The target is a DUF2384 domain-containing protein from Shewanella.

Target sequence: MTTSHNKRNQLDIAIDPFLSQNEKDYLVPLLLAWSGGAEAALSWFKSEPLPAYGNLTPQQLCESGKAESFVEYVKGLELGGFA

Starting minibinder: SERRRLKEKLHRLAREVSAIVDRFVEGGISAEEAIREAEEVAREARREISPEDAEPLLEVLELLKEALRRRNPKAAQRASLMARFVPYRVKEDQ

The predicted pose of the binder on its target:
Amino acid sequence: MTTSHNKRNQLDIAIDPFLSQNEKDYLVPLLLAWSGGAEAALSWFKSEPLPAYGNLTPQQLCESGKAESFVEYVKGLELGGFA
Amino acid sequence: SERRRLKEKLHRLAREVSAIVDRFVEGGISAEEAIREAEEVAREARREISPEDAEPLLEVLELLKEALRRRNPKAAQRASLMARFVPYRVKEDQ
Repeated sequence: MTTSHNKRNQLDIAIDPFLSQNEKDYLVPLLLAWSGGAEAALSWFKSEPLPAYGNLTPQQLCESGKAESFVEYVKGLELGGFA
Repeated sequence: SERRRLKEKLHRLAREVSAIVDRFVEGGISAEEAIREAEEVAREARREISPEDAEPLLEVLELLKEALRRRNPKAAQRASLMARFVPYRVKEDQ
């Protein structure tokens, strides 16, 4: 069982202005697991263009007021039976 | 620098993975064709990148092939995302 230590990691801090605690509790553990760590996840969040969103990075998508779209993007991927 | 070139190679390979998965999900290629293309990406990685540096991508490619064998498009899309994280694991320190 994973503790909540991830709430204070670099990724958590960067997404905090855009998401509720419930949304962060869902997203942060998944992105950390998929990326292998908070440093990689943060770099991805700030730098990776998302073609489905006009090549906006996840950070830019959130800053544009579309953080809900970002959450739905991740949810769509999680439902594929990874567990 | 050498680290920058490694990161650029990993970005390119990860985008090839994304293209394979997009075509599979959209019905443009079969699972068997997508597996063959994923194996070609793995061979390309082994030719261009040291074994240690390629390992994270190769692990993701194995997950992708398993998703494709199961015809699981969501799992394939998840593997595609995991591949896009790999270049960001390269540290450009110093």

All structures and binding effects here are model predictions, and experiments might show otherwise.

Due to Lys74→Ile + Ala75→Asn, the predicted interaction is severely undermined relative to the baseline, the best design so far and at this point the starting one. Both swaps lie in the binder's fourth helix. Lys74 rests against the target's Gly80, whereas Ile74 finds no lasting partner, and position 75 has none before or after. The binder's Met82 also loses touch with target Trp34.

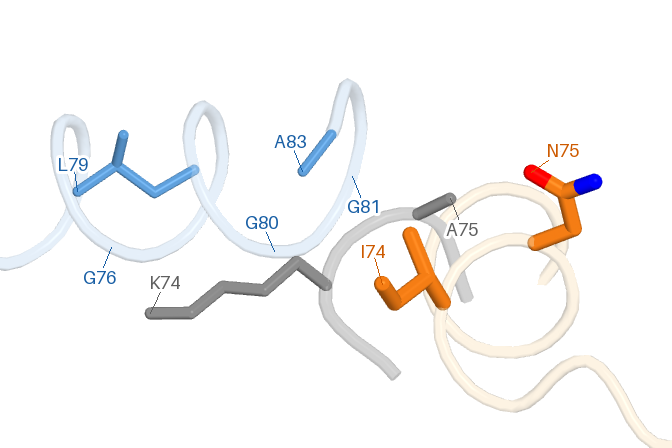
Lys74→Ile + Ala75→Asn near target Gly80, with old side chains in gray, new ones in orange and target residues in blue. Throughout, dashed lines are the polar contacts of just the one model drawn; a bond that most other predictions lack is treated as absent in the text.

Engineered into the baseline, Lys74→Leu + Gln77→Glu + Phe85→Tyr greatly loosens predicted binding. In the baseline, the binder's Gln77 meets target Leu77, and Phe85 nestles among target Trp34, Ser35, Ala41 and Trp44. A hydroxyl might be awkward in that largely nonpolar spot, but the variant cannot be placed reliably, so its contacts are unknown.

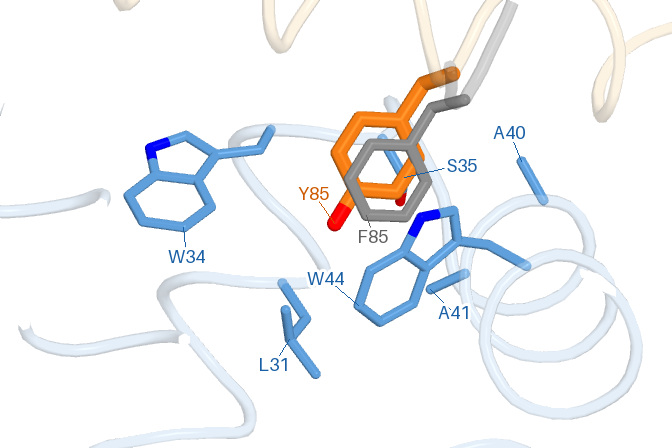
Phe85→Tyr beside target Trp34, Ser35, Ala41 and Trp44.

The Lys74→Tyr variant should bind less tightly than the baseline. Tyrosine keeps the contact with target Gly80, but the binder's Met82 again slips off target Trp34. A swap at one point on the helix can apparently disturb packing two turns away.

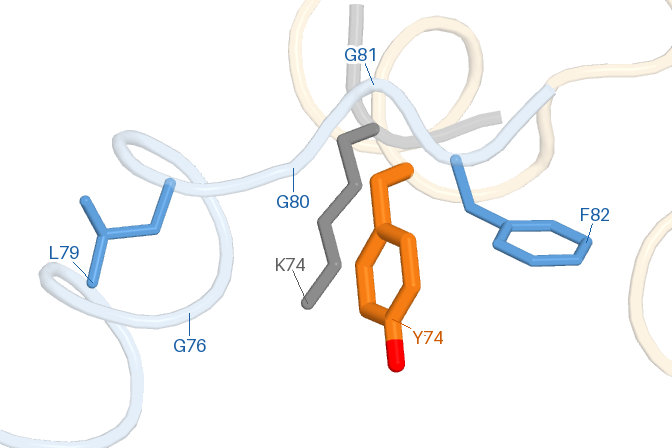
Lys74→Tyr beside target Gly80 and Gly81.

Bearing Lys74→Ser + Tyr88→Lys, the binder is expected to bind less strongly. Ser74 still reaches target Gly80. Tyr88, further along the same helix, lies against target Ala40, Ser43, Trp44, Ser47 and Glu48, and hydrogen-bonds to both the side chain and backbone of Glu48. Lys88 keeps most of these neighbors, trading the bonds for a salt bridge to Glu48 and a hydrogen bond to Ser47. Elsewhere, binder Phe85 gains target Ala40 while binder Leu81 loses target Leu77. The new charge pair may be poor compensation for a broad ring, though the serine could also contribute.

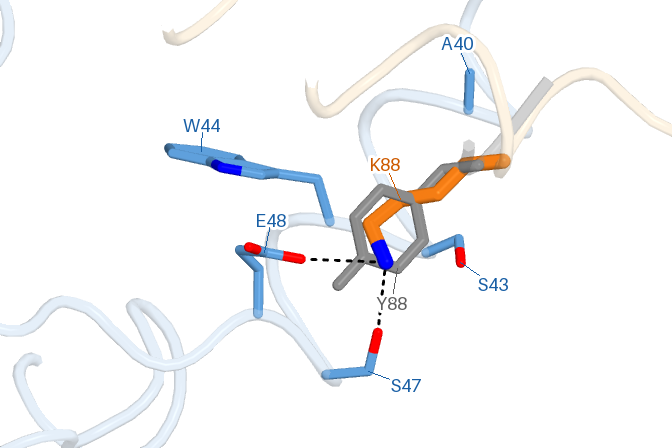
Tyr88→Lys among target Ala40, Ser43, Trp44, Ser47 and Glu48.

Once Arg78→Lys + Tyr88→Glu is made, the modelled grip is far looser than the baseline's. Arg78, also in the fourth helix, leans on target Trp34 and hydrogen-bonds to the backbone of target Leu77 and Glu78. The variant has no dependable placement, but lysine offers fewer hydrogen-bond donors, and Glu88 would bring negative charge close to target Glu48.

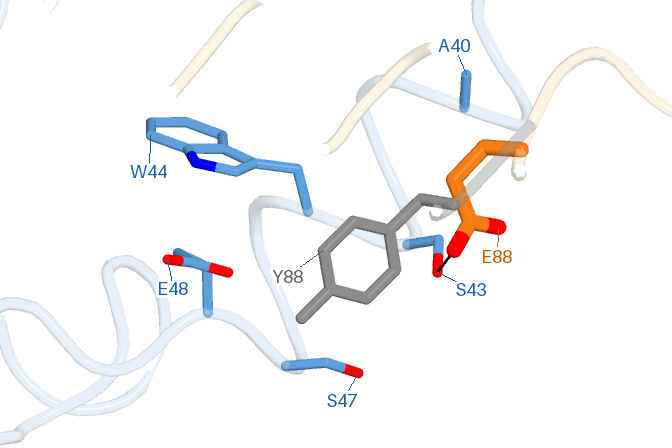
Tyr88→Glu near target Trp44 and Glu48.

Due to Arg84→Ala + Phe85→Gln, the computed interaction is badly weakened. Arg84 forms a salt bridge with Glu48 in a target loop, which alanine can only touch. Gln85 hydrogen-bonds to the backbone of target Ser35 and stays against Trp44, but gives up Trp34 and Ala41. Binder Leu81 picks up target Tyr73, yet the lost polar pairing, the lost nonpolar cover, or both seem to matter more.

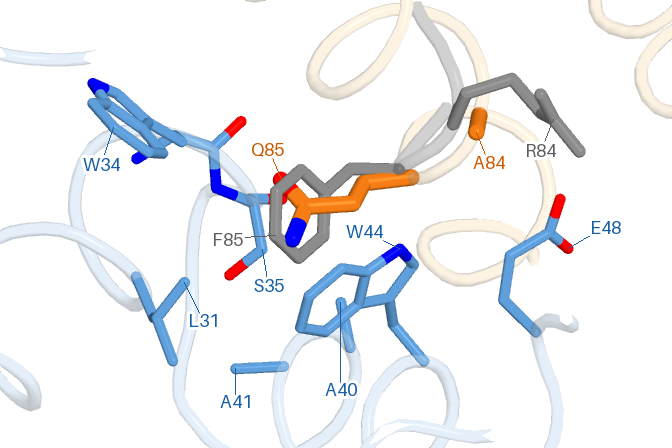
Arg84→Ala + Phe85→Gln with target Trp34, Ser35, Trp44 and Glu48.

Introduced into the baseline, Arg78→Ser + Tyr88→Asp + Arg89→Ala sharply loosens predicted binding. Arg89 only grazes target Ser35 and Ala40, but the other two swaps put short side chains in place of well-connected ones, and aspartate may repel target Glu48. This is inference, since no trustworthy binding arrangement emerges.

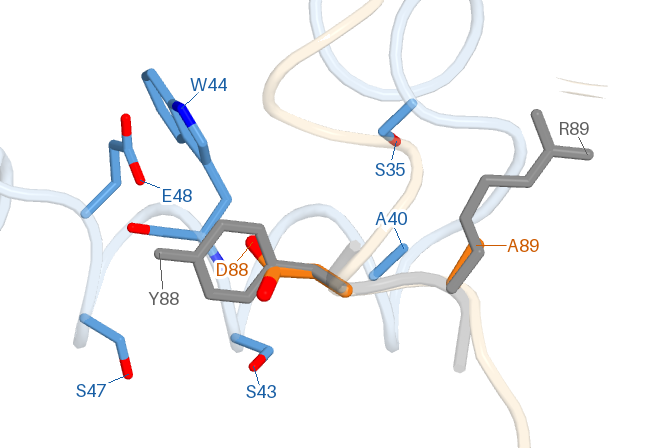
Tyr88→Asp + Arg89→Ala overlaid on the baseline's pose, near target Ser35, Ala40, Trp44 and Glu48.

The Lys74→Ser + Tyr88→Phe variant should bind much less tightly than the baseline. Phenylalanine retains the ring but lacks the hydroxyl that can bond to target Glu48. Its contacts cannot be established, but the earlier variant pairing Ser74 with Lys88 suffered less, which suggests that a polar tip matters at position 88.

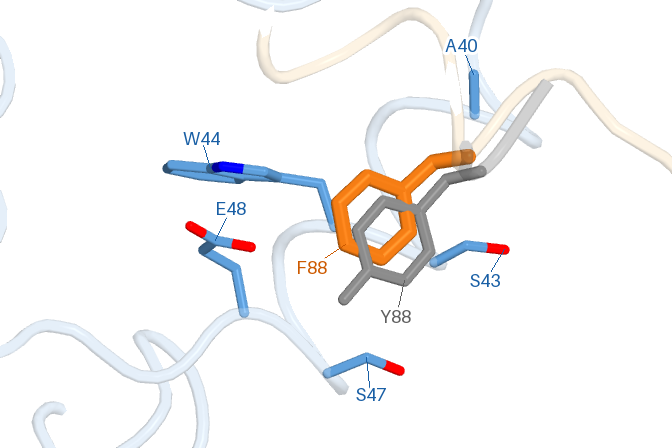
Tyr88→Phe beside target Trp44, Ser47 and Glu48.

Bearing Lys74→Leu + Phe85→Trp + Lys91→Phe, the binder is predicted to bind far less strongly. Tryptophan may crowd the space between the target's Trp34 and Trp44, and Phe91 removes a positive charge from a binder loop that brushes target Glu39. With the variant's position uncertain, no single swap can be blamed.

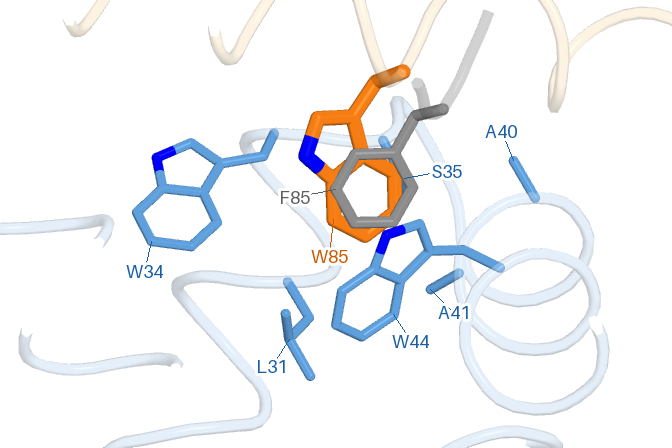
Phe85→Trp among target Trp34, Ser35 and Trp44.

Once Lys91→Arg is made, the binder should grip about as tightly as the baseline does. Arginine turns the glancing contact with target Glu39 into a salt bridge. Such bridges often add little when exposed to water, which may be the case here, and the swap is not kept.

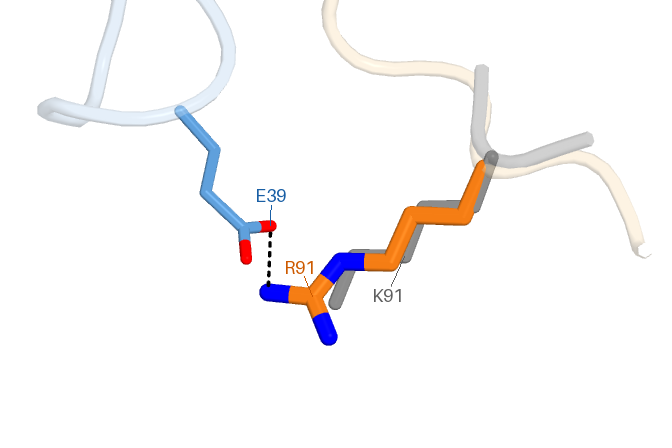
Lys91→Arg beside target Glu39.

Due to Lys74→Ile alone, the predicted interaction is undermined. Isoleucine touches target Leu77 as well as Gly80, and binder Arg78 also gains contact with that leucine. These additions do not explain the decline, a reminder that more contacts need not mean a better design.

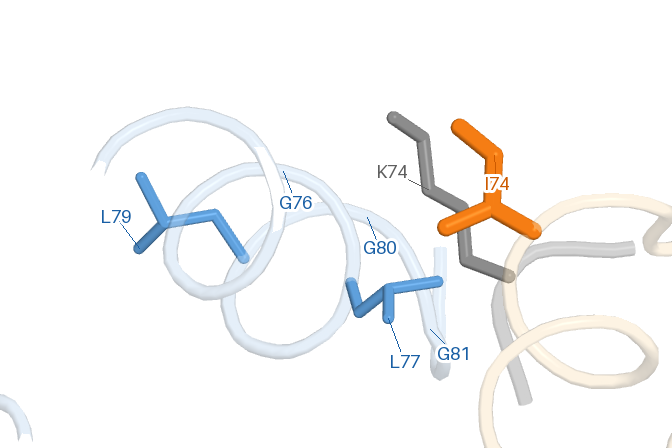
Lys74→Ile beside target Leu77 and Gly80.

Engineered into the baseline, Asp22→Tyr + Lys74→Tyr + Phe85→Met tightens predicted binding, and this variant becomes the new baseline. Position 22, in the binder's first helix, has no regular target contact either way, and Tyr74 meets target Gly80 as lysine did. Met85 keeps target Trp34, Ser35 and Trp44 while releasing Ala41, and its flexible, nonpolar chain may settle more easily between the tryptophans. Tyr74 was unfavorable alone, so the gain presumably comes from the other swaps or from the combination.

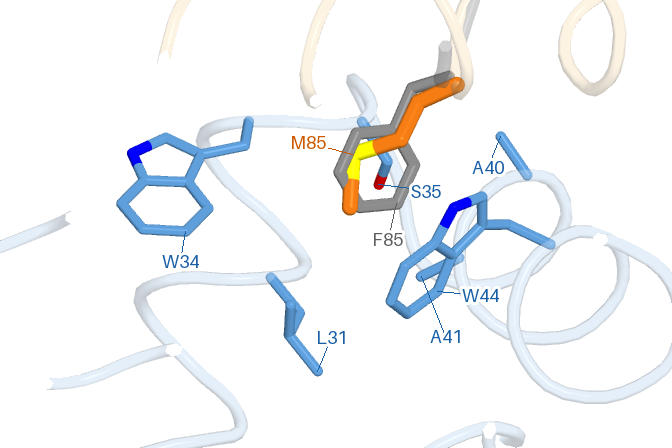
Phe85→Met among target Trp34, Ser35 and Trp44.

The Glu8→Arg variant should bind about as well as this baseline. Neither side chain reaches the target from the first helix, which may be why reversing the charge matters so little. Binder Arg78 gains a contact with target Gly81, but the baseline stands.

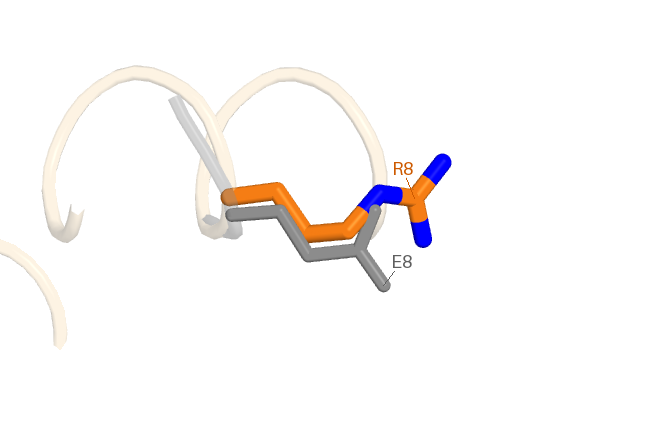
Glu8→Arg, with no target residue close enough to draw.

Bearing Arg12→Glu + Ile49→Leu + Gln77→Lys, the binder has essentially unchanged predicted strength. Positions 12, in the first helix, and 49, in a loop, make no sustained target contact. Gln77 only skims target Leu77 in the current baseline, whereas lysine lies against it, and binder Lys91 settles against target Glu39. These contacts bring no evident net benefit, and the swaps are dropped.

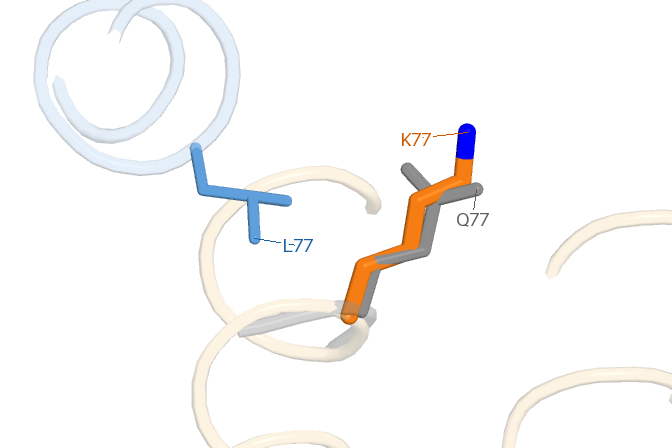
Gln77→Lys beside target Leu77.

Once the binder's Glu39→Asp + Arg84→His is made, the modelled grip is tighter than the baseline's, and both swaps are carried forward. Binder position 39, in the second helix, does not engage the target. His84 stays against target Glu48 and replaces the salt bridge with a hydrogen bond, so a compact polar partner appears to be enough here. Histidine is the likelier contributor because it sits at the interface, but neither swap is tested alone.

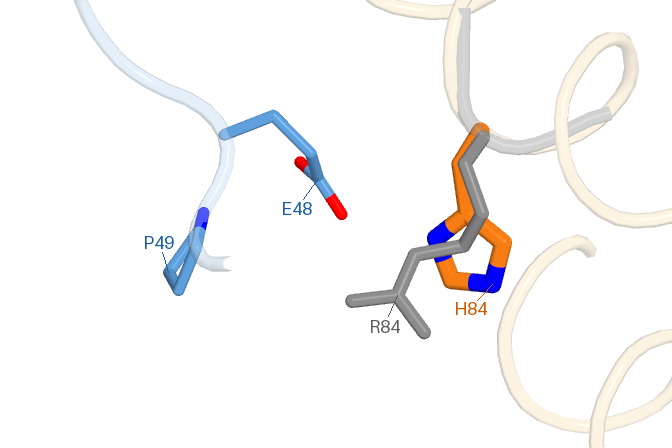
Arg84→His beside target Glu48 and Pro49.

Due to Gln77→Glu, the predicted interaction is reinforced, and the swap joins the baseline. Glutamate rests against target Leu77 where glutamine hardly reached, presumably through the carbon part of its side chain. Lysine made that contact too, in a variant that gained nothing, so packing alone does not explain the result. Glu77 also appeared in an earlier, much weaker triple variant, showing how companion swaps and background can hide a useful change.

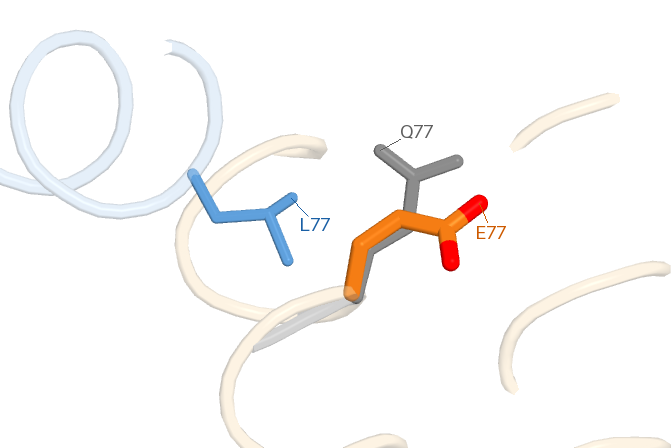
Gln77→Glu beside target Leu77.

This last variant is the best overall and is predicted to bind far better than the start, with a confidently modelled interface. It carries Asp22→Tyr + Glu39→Asp + Lys74→Tyr + Gln77→Glu + Arg84→His + Phe85→Met.

Final sequence: SERRRLKEKLHRLAREVSAIVYRFVEGGISAEEAIREADEVAREARREISPEDAEPLLEVLELLKEALRRRNPYAAERASLMAHMVPYRVKEDQ

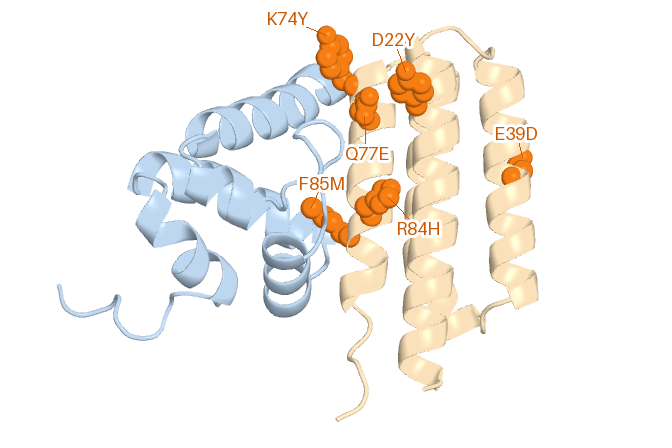
The final complex, with the target in pale blue, the binder in pale orange and side chains that differ from the start as orange spheres.

The predictions favor a binder whose fourth helix covers the target's Trp34 and Trp44 with nonpolar groups: Leu81, Met82, Met85 and the stem of Arg78. At binder position 85 they favor methionine or phenylalanine, while glutamine, tyrosine and tryptophan appear only in much weaker combinations. Target Glu48 is best met by hydrogen-bonding partners, His84 and Tyr88, with the tyrosine also spanning target Ala40, Ser43, Trp44 and Ser47.

Toward the edges, the predictions favor binder Glu77 against target Leu77, and accept Tyr74 against Gly80 in the company of the other retained swaps. In the final model, binder Asn72 bonds to the backbone of target Gly80 and Gly81, Arg89 bonds to the backbone of Ser35, and Lys91 pairs with Glu39. The predictions argue against replacing Tyr88 or Arg78, although neither is changed alone, and especially against acidic residues at position 88. They also discourage isoleucine at 74, and give no reason to count on an added salt bridge by itself.